# Designing an antibody Fv against a HicA family toxin

The target is a type II toxin-antitoxin system HicA family toxin from the PVC group.

Target sequence: MVRRQAIFQTSLSRQREQKRPSTKGRQVLAALLRIGWTIKRQVGSHQLLEKAGWSDFVFAFHDREEIGPKMLSRIAKKTGLRPEDL

Starting Fv, numbered sequentially along each chain: VH: QVQLVQSGAEVKKPGSSVKVSCKASGGNLDNSAISWVRQAPGQGLEWMGGIIFQIGYTNYAQKFQGRVTITADESTSTAYMELSSLRSEDTAVYYCAREDFSRPDPSGSFISGFDIWGQGTTVTVSS VL: QSALTQPASVSASPGQSITISCTGTSSDVGNLKYVSWYQQHPGKAPKLLIFDVSKRPSGVSHRFSGSKSGNTASLTISGLQAEDEADYYCASFDSGDKIVFGTGTKVTVL

Computed backbone of the complex, before any changes:
């Protein structure tokens, strides 16, 4: 029985495909929500986020704003966000 | 009660830089933004930029992009504003102002404006 | 110039009411969502009077009220008193989440 090489190629393509984490504000906010943060308050692009066991966090990034590695590190320190959460 | 205390008046020559400090007294700036707002003699208020104290995120008015640098020292609860390449039209009173995102008003609303202002720092730029 | 335009001056007699307008002058009309108002006496720092269009912080007189219609926010001072003689500024966010102050209004109590 000859199995389709396409299934194998699809699996290999996903393994080799380099998934780049999103660095846009929208994607970082979505990741924070997925790991248990909730929006307590919103004013413009500023959101006060809350999570049990953590101090509140001010998220002040535009949806389309690129967030660089140094700023992601600062966010991670205050929120517990990890690279794999993006 | 939190107060914002600014550094003293400065007299500067054109082409130089000025750095103004803004220190919180009687509290901290956790979950706060500090903005810098200037006012030239006889003129209105002009927002220059601000910083989210917790993470050092800055946002600048387009007019000042490239000349202004706003920083924060979390350990001393102090924000700084540095304005470079000074000109005579930079003569103004420079205010720092706080927006606090974490403390609701007693009515249950969150205050979204500048609820605390520093006393102002006069910067005079002259030859 | 500022995207928020105010009248240069307004005057009235003690006990009267005045209204100060703050109008968005660009396509950023929706940015009036978070309008705040400030009072400034000569030589003093500004003081927050109104936030979120119509809310008063604790300690601000009920004589101050705020409202919005379309791209125009309004500050109303009822029962005008001599101490209300000051400069008044609105502020809001622009489309880039930068803060914009209005052009300012000098209130004179006659």
């Amino acid at each position: 029985m000859v199995r389709r090489q396409a299934i194998f190629q699809t699996s290999l393509s996903r393994q080799r495909e380099q998934k780049r984490p999103s660095t846009k504000g929208r994607q970082v906010l979505a990741a924070l929500l997925r790991i248990g943060w909730t929006i307590k308050r919103q004013v413009g692009s500023h959101q006060l986020l809350e999570k049990a066991g953590w101090s509140d966090f001010v998220f002040a990034f535009h949806d389309r704003e690129e967030i660089g590695p140094k700023m992601l590190s600062r966010i991670a320190k205050k929120t517990g966000l990890r690279p794999e959460d993006l | 009660q939190v107060q914002l205390v600014q550094s003293g008046a400065e007299v500067k020559k054109p082409g130089s830089s000025v750095k103004v400090s803004c220190k919180a007294s009687g509290g901290n700036l956790d979950n706060s933004a500090i903005s810098w707002v200037r006012q030239a003699p006889g003129q209105g208020l002009e927002w220059m930029g601000g910083i989210i104290f917790q993470i050092g995120y800055t946002n600048y008015a387009q007019k000042f992009q490239g000349r202004v640098t706003i920083t924060a020292d979390e350990s001393t609860s102090t924000a700084y504003m540095e304005l470079s390449s000074l000109r005579s039209e930079d003569t103004a009173v420079y205010y720092c102002a706080r927006e606090d995102f974490s403390r609701p008003d007693p009515s249950g609303s969150f205050i979204s404006g500048f609820d605390i202002w520093g006393q102002g720092t006069t910067v005079t730029v002259s030859s | 110039q500022s995207a928020l335009t105010q009248p240069a001056s307004v005057s009235a007699s003690p006990g009267q009411s005045i209204t100060i307008s703050c109008t968005g002058t660009s396509s950023d009309v929706g940015n009036l969502k978070y309008v705040s108002w400030y009072q400034q006496h000569p030589g003093k720092a500004p003081k927050l009077l109104i936030f979120d269009v119509s809310k008063r912080p604790s300690g601000v007189s009920h004589r101050f009220s705020g409202s919005k219609s379309g791209n125009t926010a309004s500050l109303t001072i009822s029962g005008l008193q001599a101490e209300d003689e000051a400069d008044y500024y609105c502020a809001s966010f622009d489309s880039g989440d930068k803060i914009v102050f209005g052009t300012g209004t000098k209130v004179t109590v006659l």

All structures here are computer models, and every binding outcome is a prediction drawn from them rather than a measurement.

## Trial 1

Heavy I55F/F110L with light Y34E ranked lower than the starting design, the first baseline. Heavy I55, in CDR-H2, had nestled against target F57, F61 and M71, heavy F110 had leaned on target K40 and R41, and light Y34 had lain along target Q42 to G44. The variant could not be placed reliably, so no single swap could be blamed.

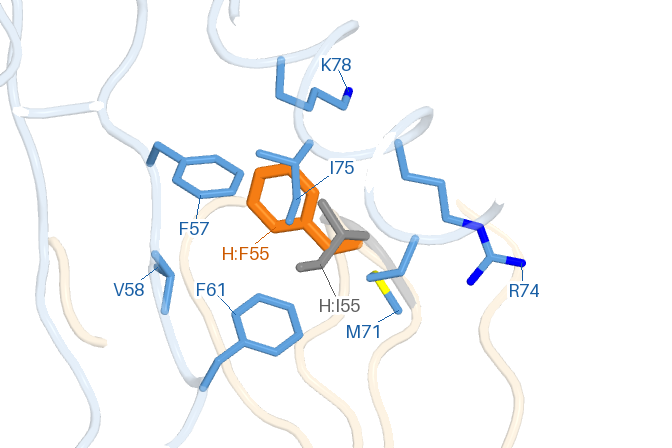
Heavy I55F overlaid on the earlier pose near target F57, F61 and M71, with the old side chain gray, the new one orange and target residues blue. Only one of the repeated predictions is pictured each time, with dashes for its possible hydrogen bonds; the discussion ignores those that don't recur across predictions.

## Trial 2

Heavy N31F/Y57P with light G96S was expected to hurt binding. Heavy N31 had touched target D56 and V58, while heavy Y57 had covered target A60, F61 and M71 and hydrogen-bonded to target E65. Proline offers neither that reach nor a donor, a plausible cost, though the variant's pose was too uncertain to tell.

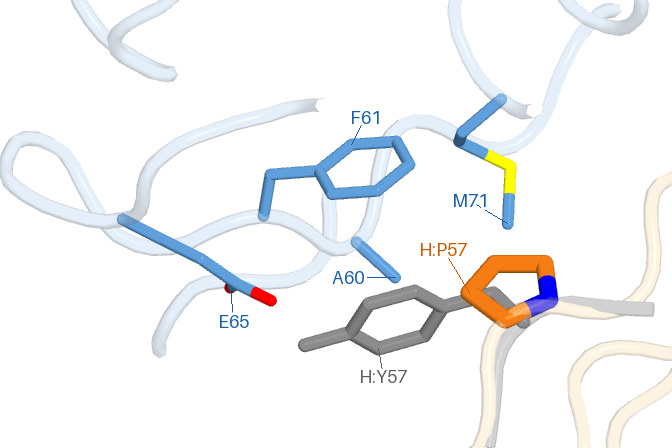
Heavy Y57P overlaid on the earlier pose beside target A60, F61, E65 and M71.

## Trial 3

Heavy Y57F alone gave weaker predicted binding. The swap kept the ring and removed only the hydroxyl that had bonded to target E65. No dependable pose emerged, but the result suggested that this position needs a polar tip for that carboxylate.

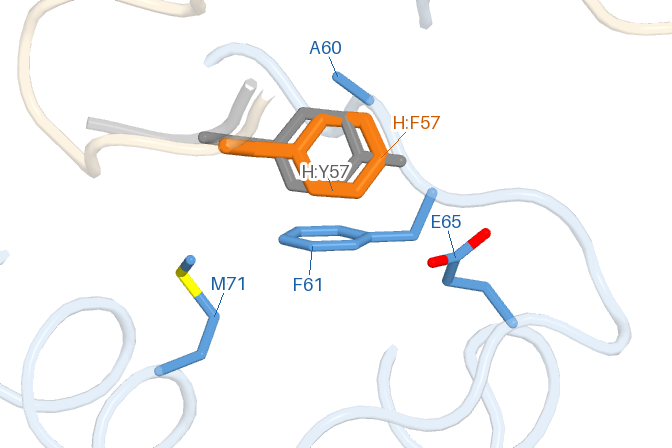
Heavy Y57F with target A60, F61, E65 and M71.

## Trial 4

Heavy A33L was predicted to be beneficial and became the baseline. Neither side chain at this CDR-H1 position made lasting contact with the target. Elsewhere, heavy F101 gained a backbone hydrogen bond to target R41, and light D97 stopped resting against target H62. Leucine may have adjusted the neighboring loops, but the contacts offered no direct explanation.

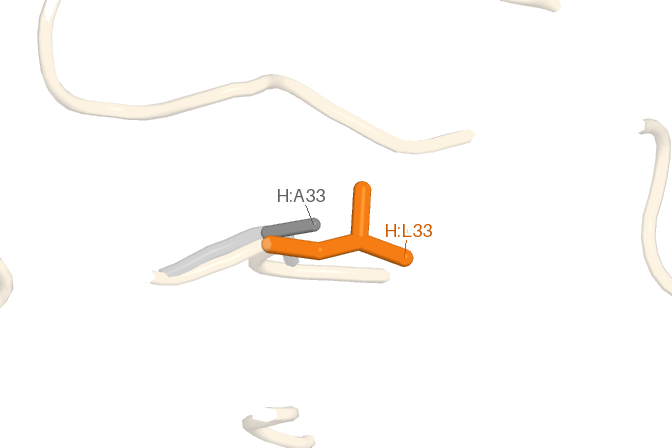
Heavy A33L, with no target residue close enough to draw.

## Trial 5

Heavy Q54R/F101M with light Y34T ranked lower. Methionine kept the contacts of heavy F101 with target R41, V43, H46 and V58. Arginine, however, lost glutamine's hydrogen bond to the target V58 backbone and brought positive charge close to target K78. Threonine gave up the hold of light Y34 on target V43 and G44, so either of these last two swaps could have been costly.

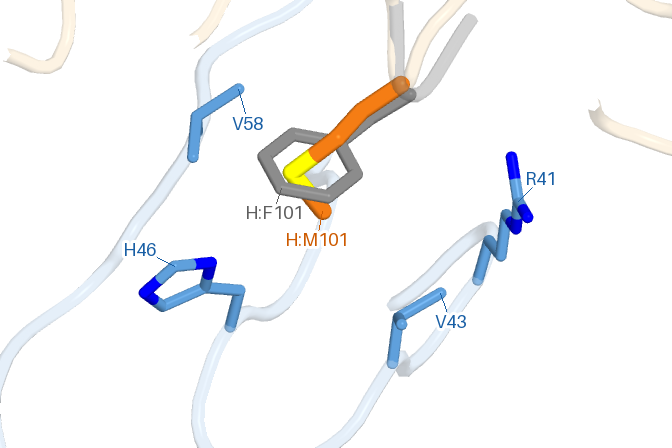
Heavy F101M among target R41, V43, H46 and V58.

## Trial 6

With heavy I55L/Y57K/E99F, predicted binding was far stronger, and all three swaps entered the baseline. Leucine kept the hydrophobic contacts with target F57, F61 and M71. Lysine still lay against target F61 and M71, but replaced tyrosine's hydrogen bond to target E65 with a salt bridge and also bonded to the target A60 backbone. A long nonpolar stem with a charged tip seemed well suited to this spot.

In CDR-H3, phenylalanine settled against target V43, which glutamate had only grazed. Heavy S112 also gained a hydrogen bond to target R41, while heavy Q54 lost its bonds to the target backbone. No swap could be credited alone.

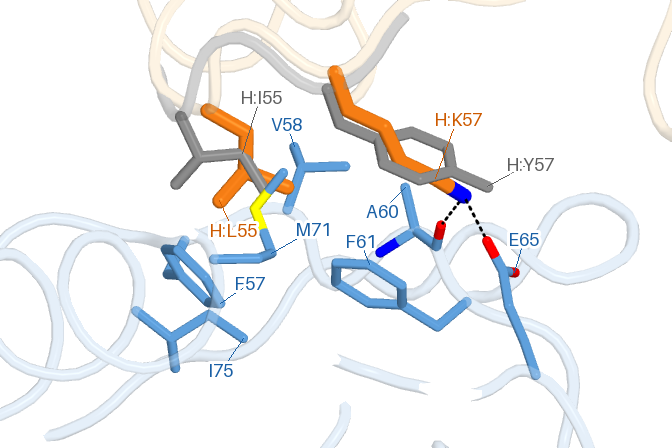
Heavy I55L/Y57K near target F57, A60, F61, E65 and M71.

## Trial 7

Heavy I52V was predicted to be neutral and was not kept. Valine touched target V58 and A60 just as isoleucine had, suggesting that the extra carbon mattered little. New contacts between light D97 and target S45 brought no net gain.

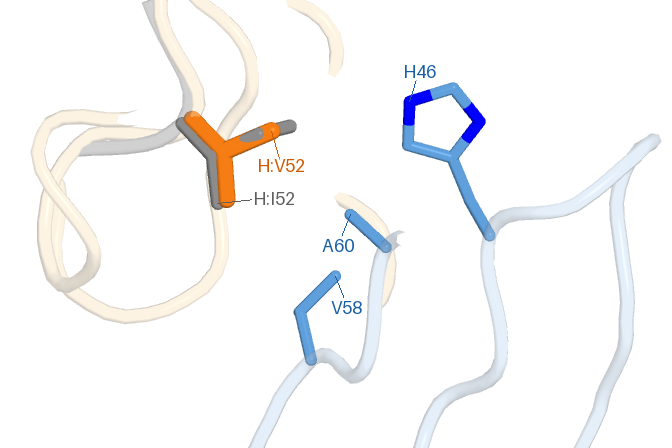
Heavy I52V beside target H46, V58 and A60.

## Trial 8

Predicted binding weakened with heavy N31D/F101L and light G96N. Leucine preserved the contacts of heavy F101, and light position 96 stayed on the fringe of target H62. Aspartate was the likeliest culprit: it kept asparagine's contact with target L48 but lost target V58 and set a negative charge near target D56.

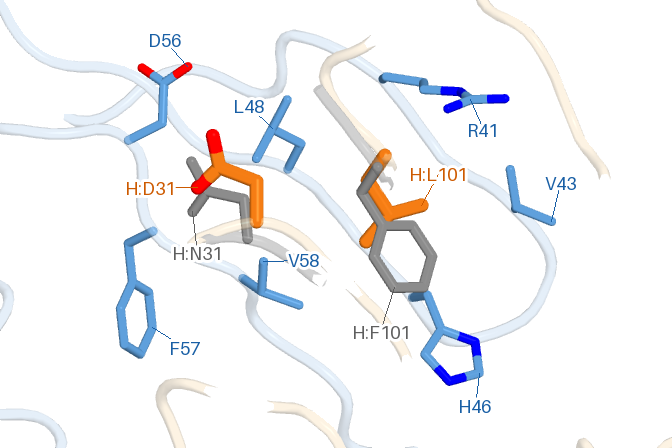
Heavy N31D/F101L with target V43, H46, L48, D56 and V58.

## Trial 9

Heavy N31R/Q54W/S112L ranked far lower. Tryptophan spread over target F57, R74, I75 and K78, where glutamine had made little contact. Yet heavy I52 lost target V58, heavy L55 lost target F57, and the salt bridge from heavy framework E74 to target K78 gave way to one from heavy D30. The large ring may have displaced its neighbors. Meanwhile, arginine lost asparagine's contact with target V58, and leucine traded serine's hydrogen bond to target R41 for contact with target V43.

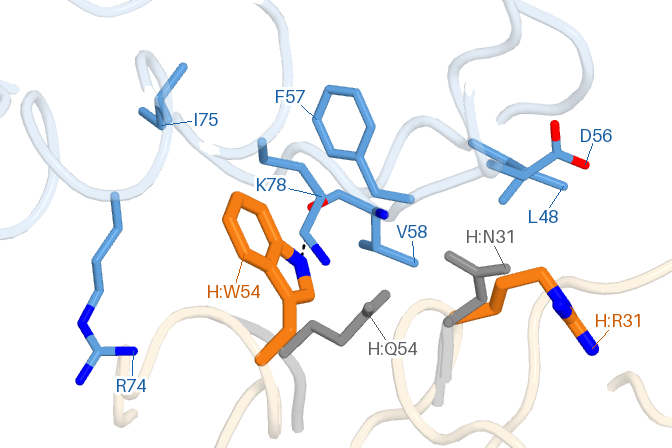
Heavy N31R/Q54W near target L48, D56, F57, R74 and K78.

## Trial 10

Heavy G56E/S102G/P104K was expected to help, and the set was carried forward. Glutamate formed a salt bridge with target R74, a helix residue that glycine had scarcely reached. Heavy position 102 stayed marginal and 104 made no steady contact, so the new charge pair was the most visible explanation, although those swaps could have altered CDR-H3 flexibility. Heavy Q54 also regained its bond to the target V58 backbone, while light D97 lost its bond to target H62.

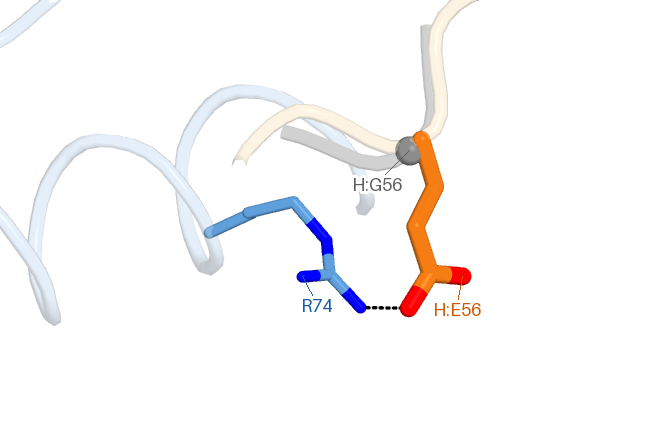
Heavy G56E beside target R74.

## Trial 11

Heavy F99W/F101W with light D97T was predicted to be harmless, but the baseline stayed. Tryptophan at heavy 99 reached target V43, and the one at 101 added target H46 and Q47. Threonine lost aspartate's hydrogen bond to target H46, and light S95 let go of target S45. The gains and losses may have cancelled.

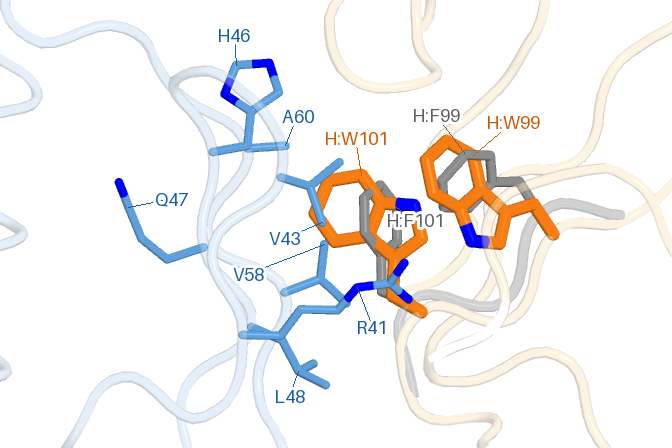
Heavy F99W/F101W with target R41, V43, H46, Q47 and V58.

## Trial 12

Heavy E56R/F110I/I111V was predicted to be deleterious. Arginine replaced the salt bridge to target R74 with a pairing of like charges, probably the main penalty. Isoleucine also lost phenylalanine's contact with target K40, while valine preserved the backbone hydrogen bond from heavy 111 to target R41.

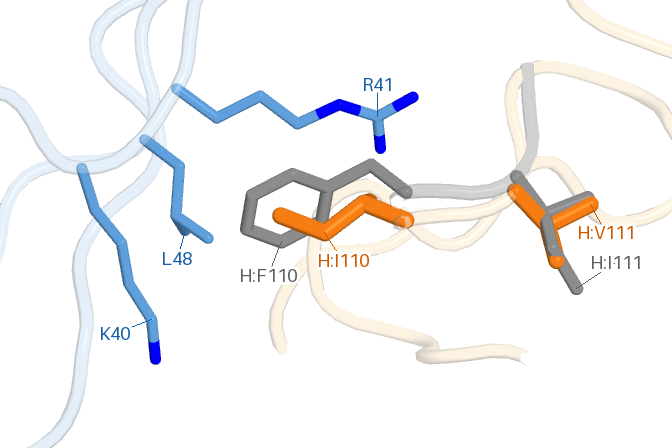
Heavy F110I/I111V near target K40, R41 and L48.

## Trial 13

Heavy D100L/G102H/S112P made predicted binding far weaker. Histidine gained contact with target L48, but leucine made none, and proline removed serine's hydrogen bond to target R41. Heavy I52 and Q54 also lost their hold on target V58. Adding proline and removing glycine both restrict a backbone, so CDR-H3 may have been pushed into a poorer shape.

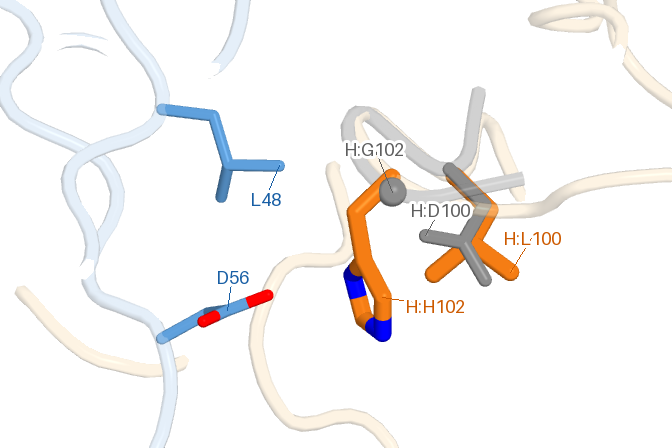
Heavy D100L/G102H with target L48 and D56.

## Trial 14

Heavy Q54A/D100Q/S112E ranked below the baseline. Alanine dropped the contact with target F57 and the hydrogen bond to the target V58 backbone, and glutamine at heavy 100 stayed off the target. Glutamate made a salt bridge to target R41, but heavy F101 lost its backbone bond to that residue and its contact with target V43. The new charge pair apparently could not cover these losses.

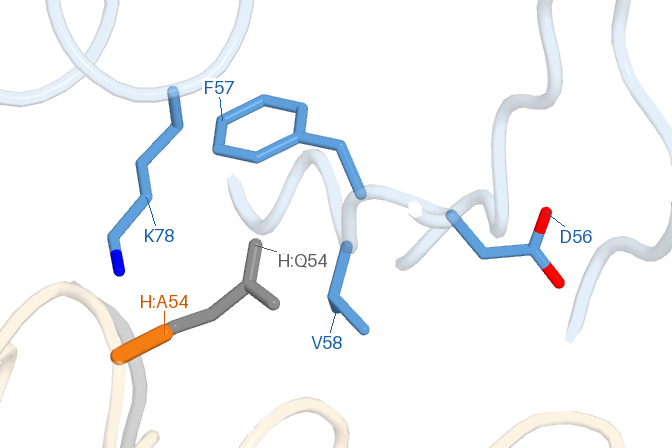
Heavy Q54A near target D56, F57, V58 and K78.

## Trial 15

Heavy F110D/I111W with light D94M was predicted to be harmful. Aspartate formed a salt bridge with target R41 but gave up phenylalanine's contact with target K40, and heavy S112 lost its bond to target R41. Tryptophan kept the backbone bond at heavy 111, while methionine lost even the faint contact with target V43 and G44. A ring against the stems of those basic residues may be worth more than a charge, though no variant tested that alone.

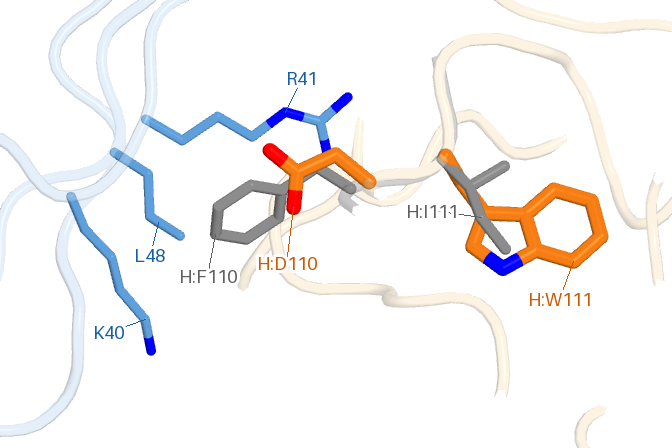
Heavy F110D/I111W beside target K40, R41 and L48.

## The final design

The best design came from trial 10 and carried heavy A33L/I55L/G56E/Y57K/E99F/S102G/P104K with the original light chain. It ranked far higher than the start, and its interface was modelled with confidence.

Final sequence: VH: QVQLVQSGAEVKKPGSSVKVSCKASGGNLDNSLISWVRQAPGQGLEWMGGIIFQLEKTNYAQKFQGRVTITADESTSTAYMELSSLRSEDTAVYYCARFDFGRKDPSGSFISGFDIWGQGTTVTVSS VL: QSALTQPASVSASPGQSITISCTGTSSDVGNLKYVSWYQQHPGKAPKLLIFDVSKRPSGVSHRFSGSKSGNTASLTISGLQAEDEADYYCASFDSGDKIVFGTGTKVTVL

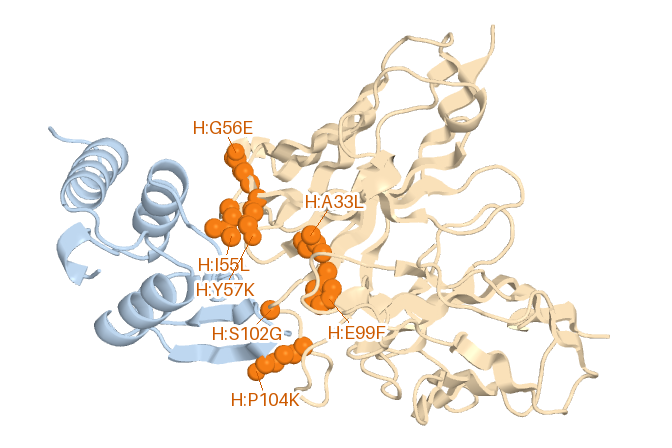
The final complex, with the target pale blue, the binder pale orange and side chains that differ from the start as orange spheres.

## What this target wants

The predictions favor a hydrophobic CDR-H2 center bordered by complementary charges. Leucine at heavy 55 covered target F57, A60, F61 and M71, and either isoleucine or valine at heavy 52 served target V58 and A60. Around them, heavy K57 paired with target E65, heavy E56 with target R74, and heavy E74 with target K78. Neutral amides suited heavy 31 and 54, and leucine helped at heavy 33 without touching the target.

Along the target's R41 to H46 stretch, the predictions favor a large hydrophobic residue at heavy 101, an aromatic at heavy 110, and a small hydrogen-bonding serine at heavy 112. Heavy 101 and 111 held target R41 through backbone bonds that tolerated different side chains. Light Y34, S95 and D97 completed the site with hydrogen bonds to target G44, S45 and H46.

The clearest thing to avoid is a tip at heavy 57 that cannot bond to target E65. Grouped swaps also argue, less directly, against negative charge near target D56, positive charge near target R74 or K78, tryptophan at heavy 54, proline at heavy 112, and new salt bridges to target R41 that cost existing contacts.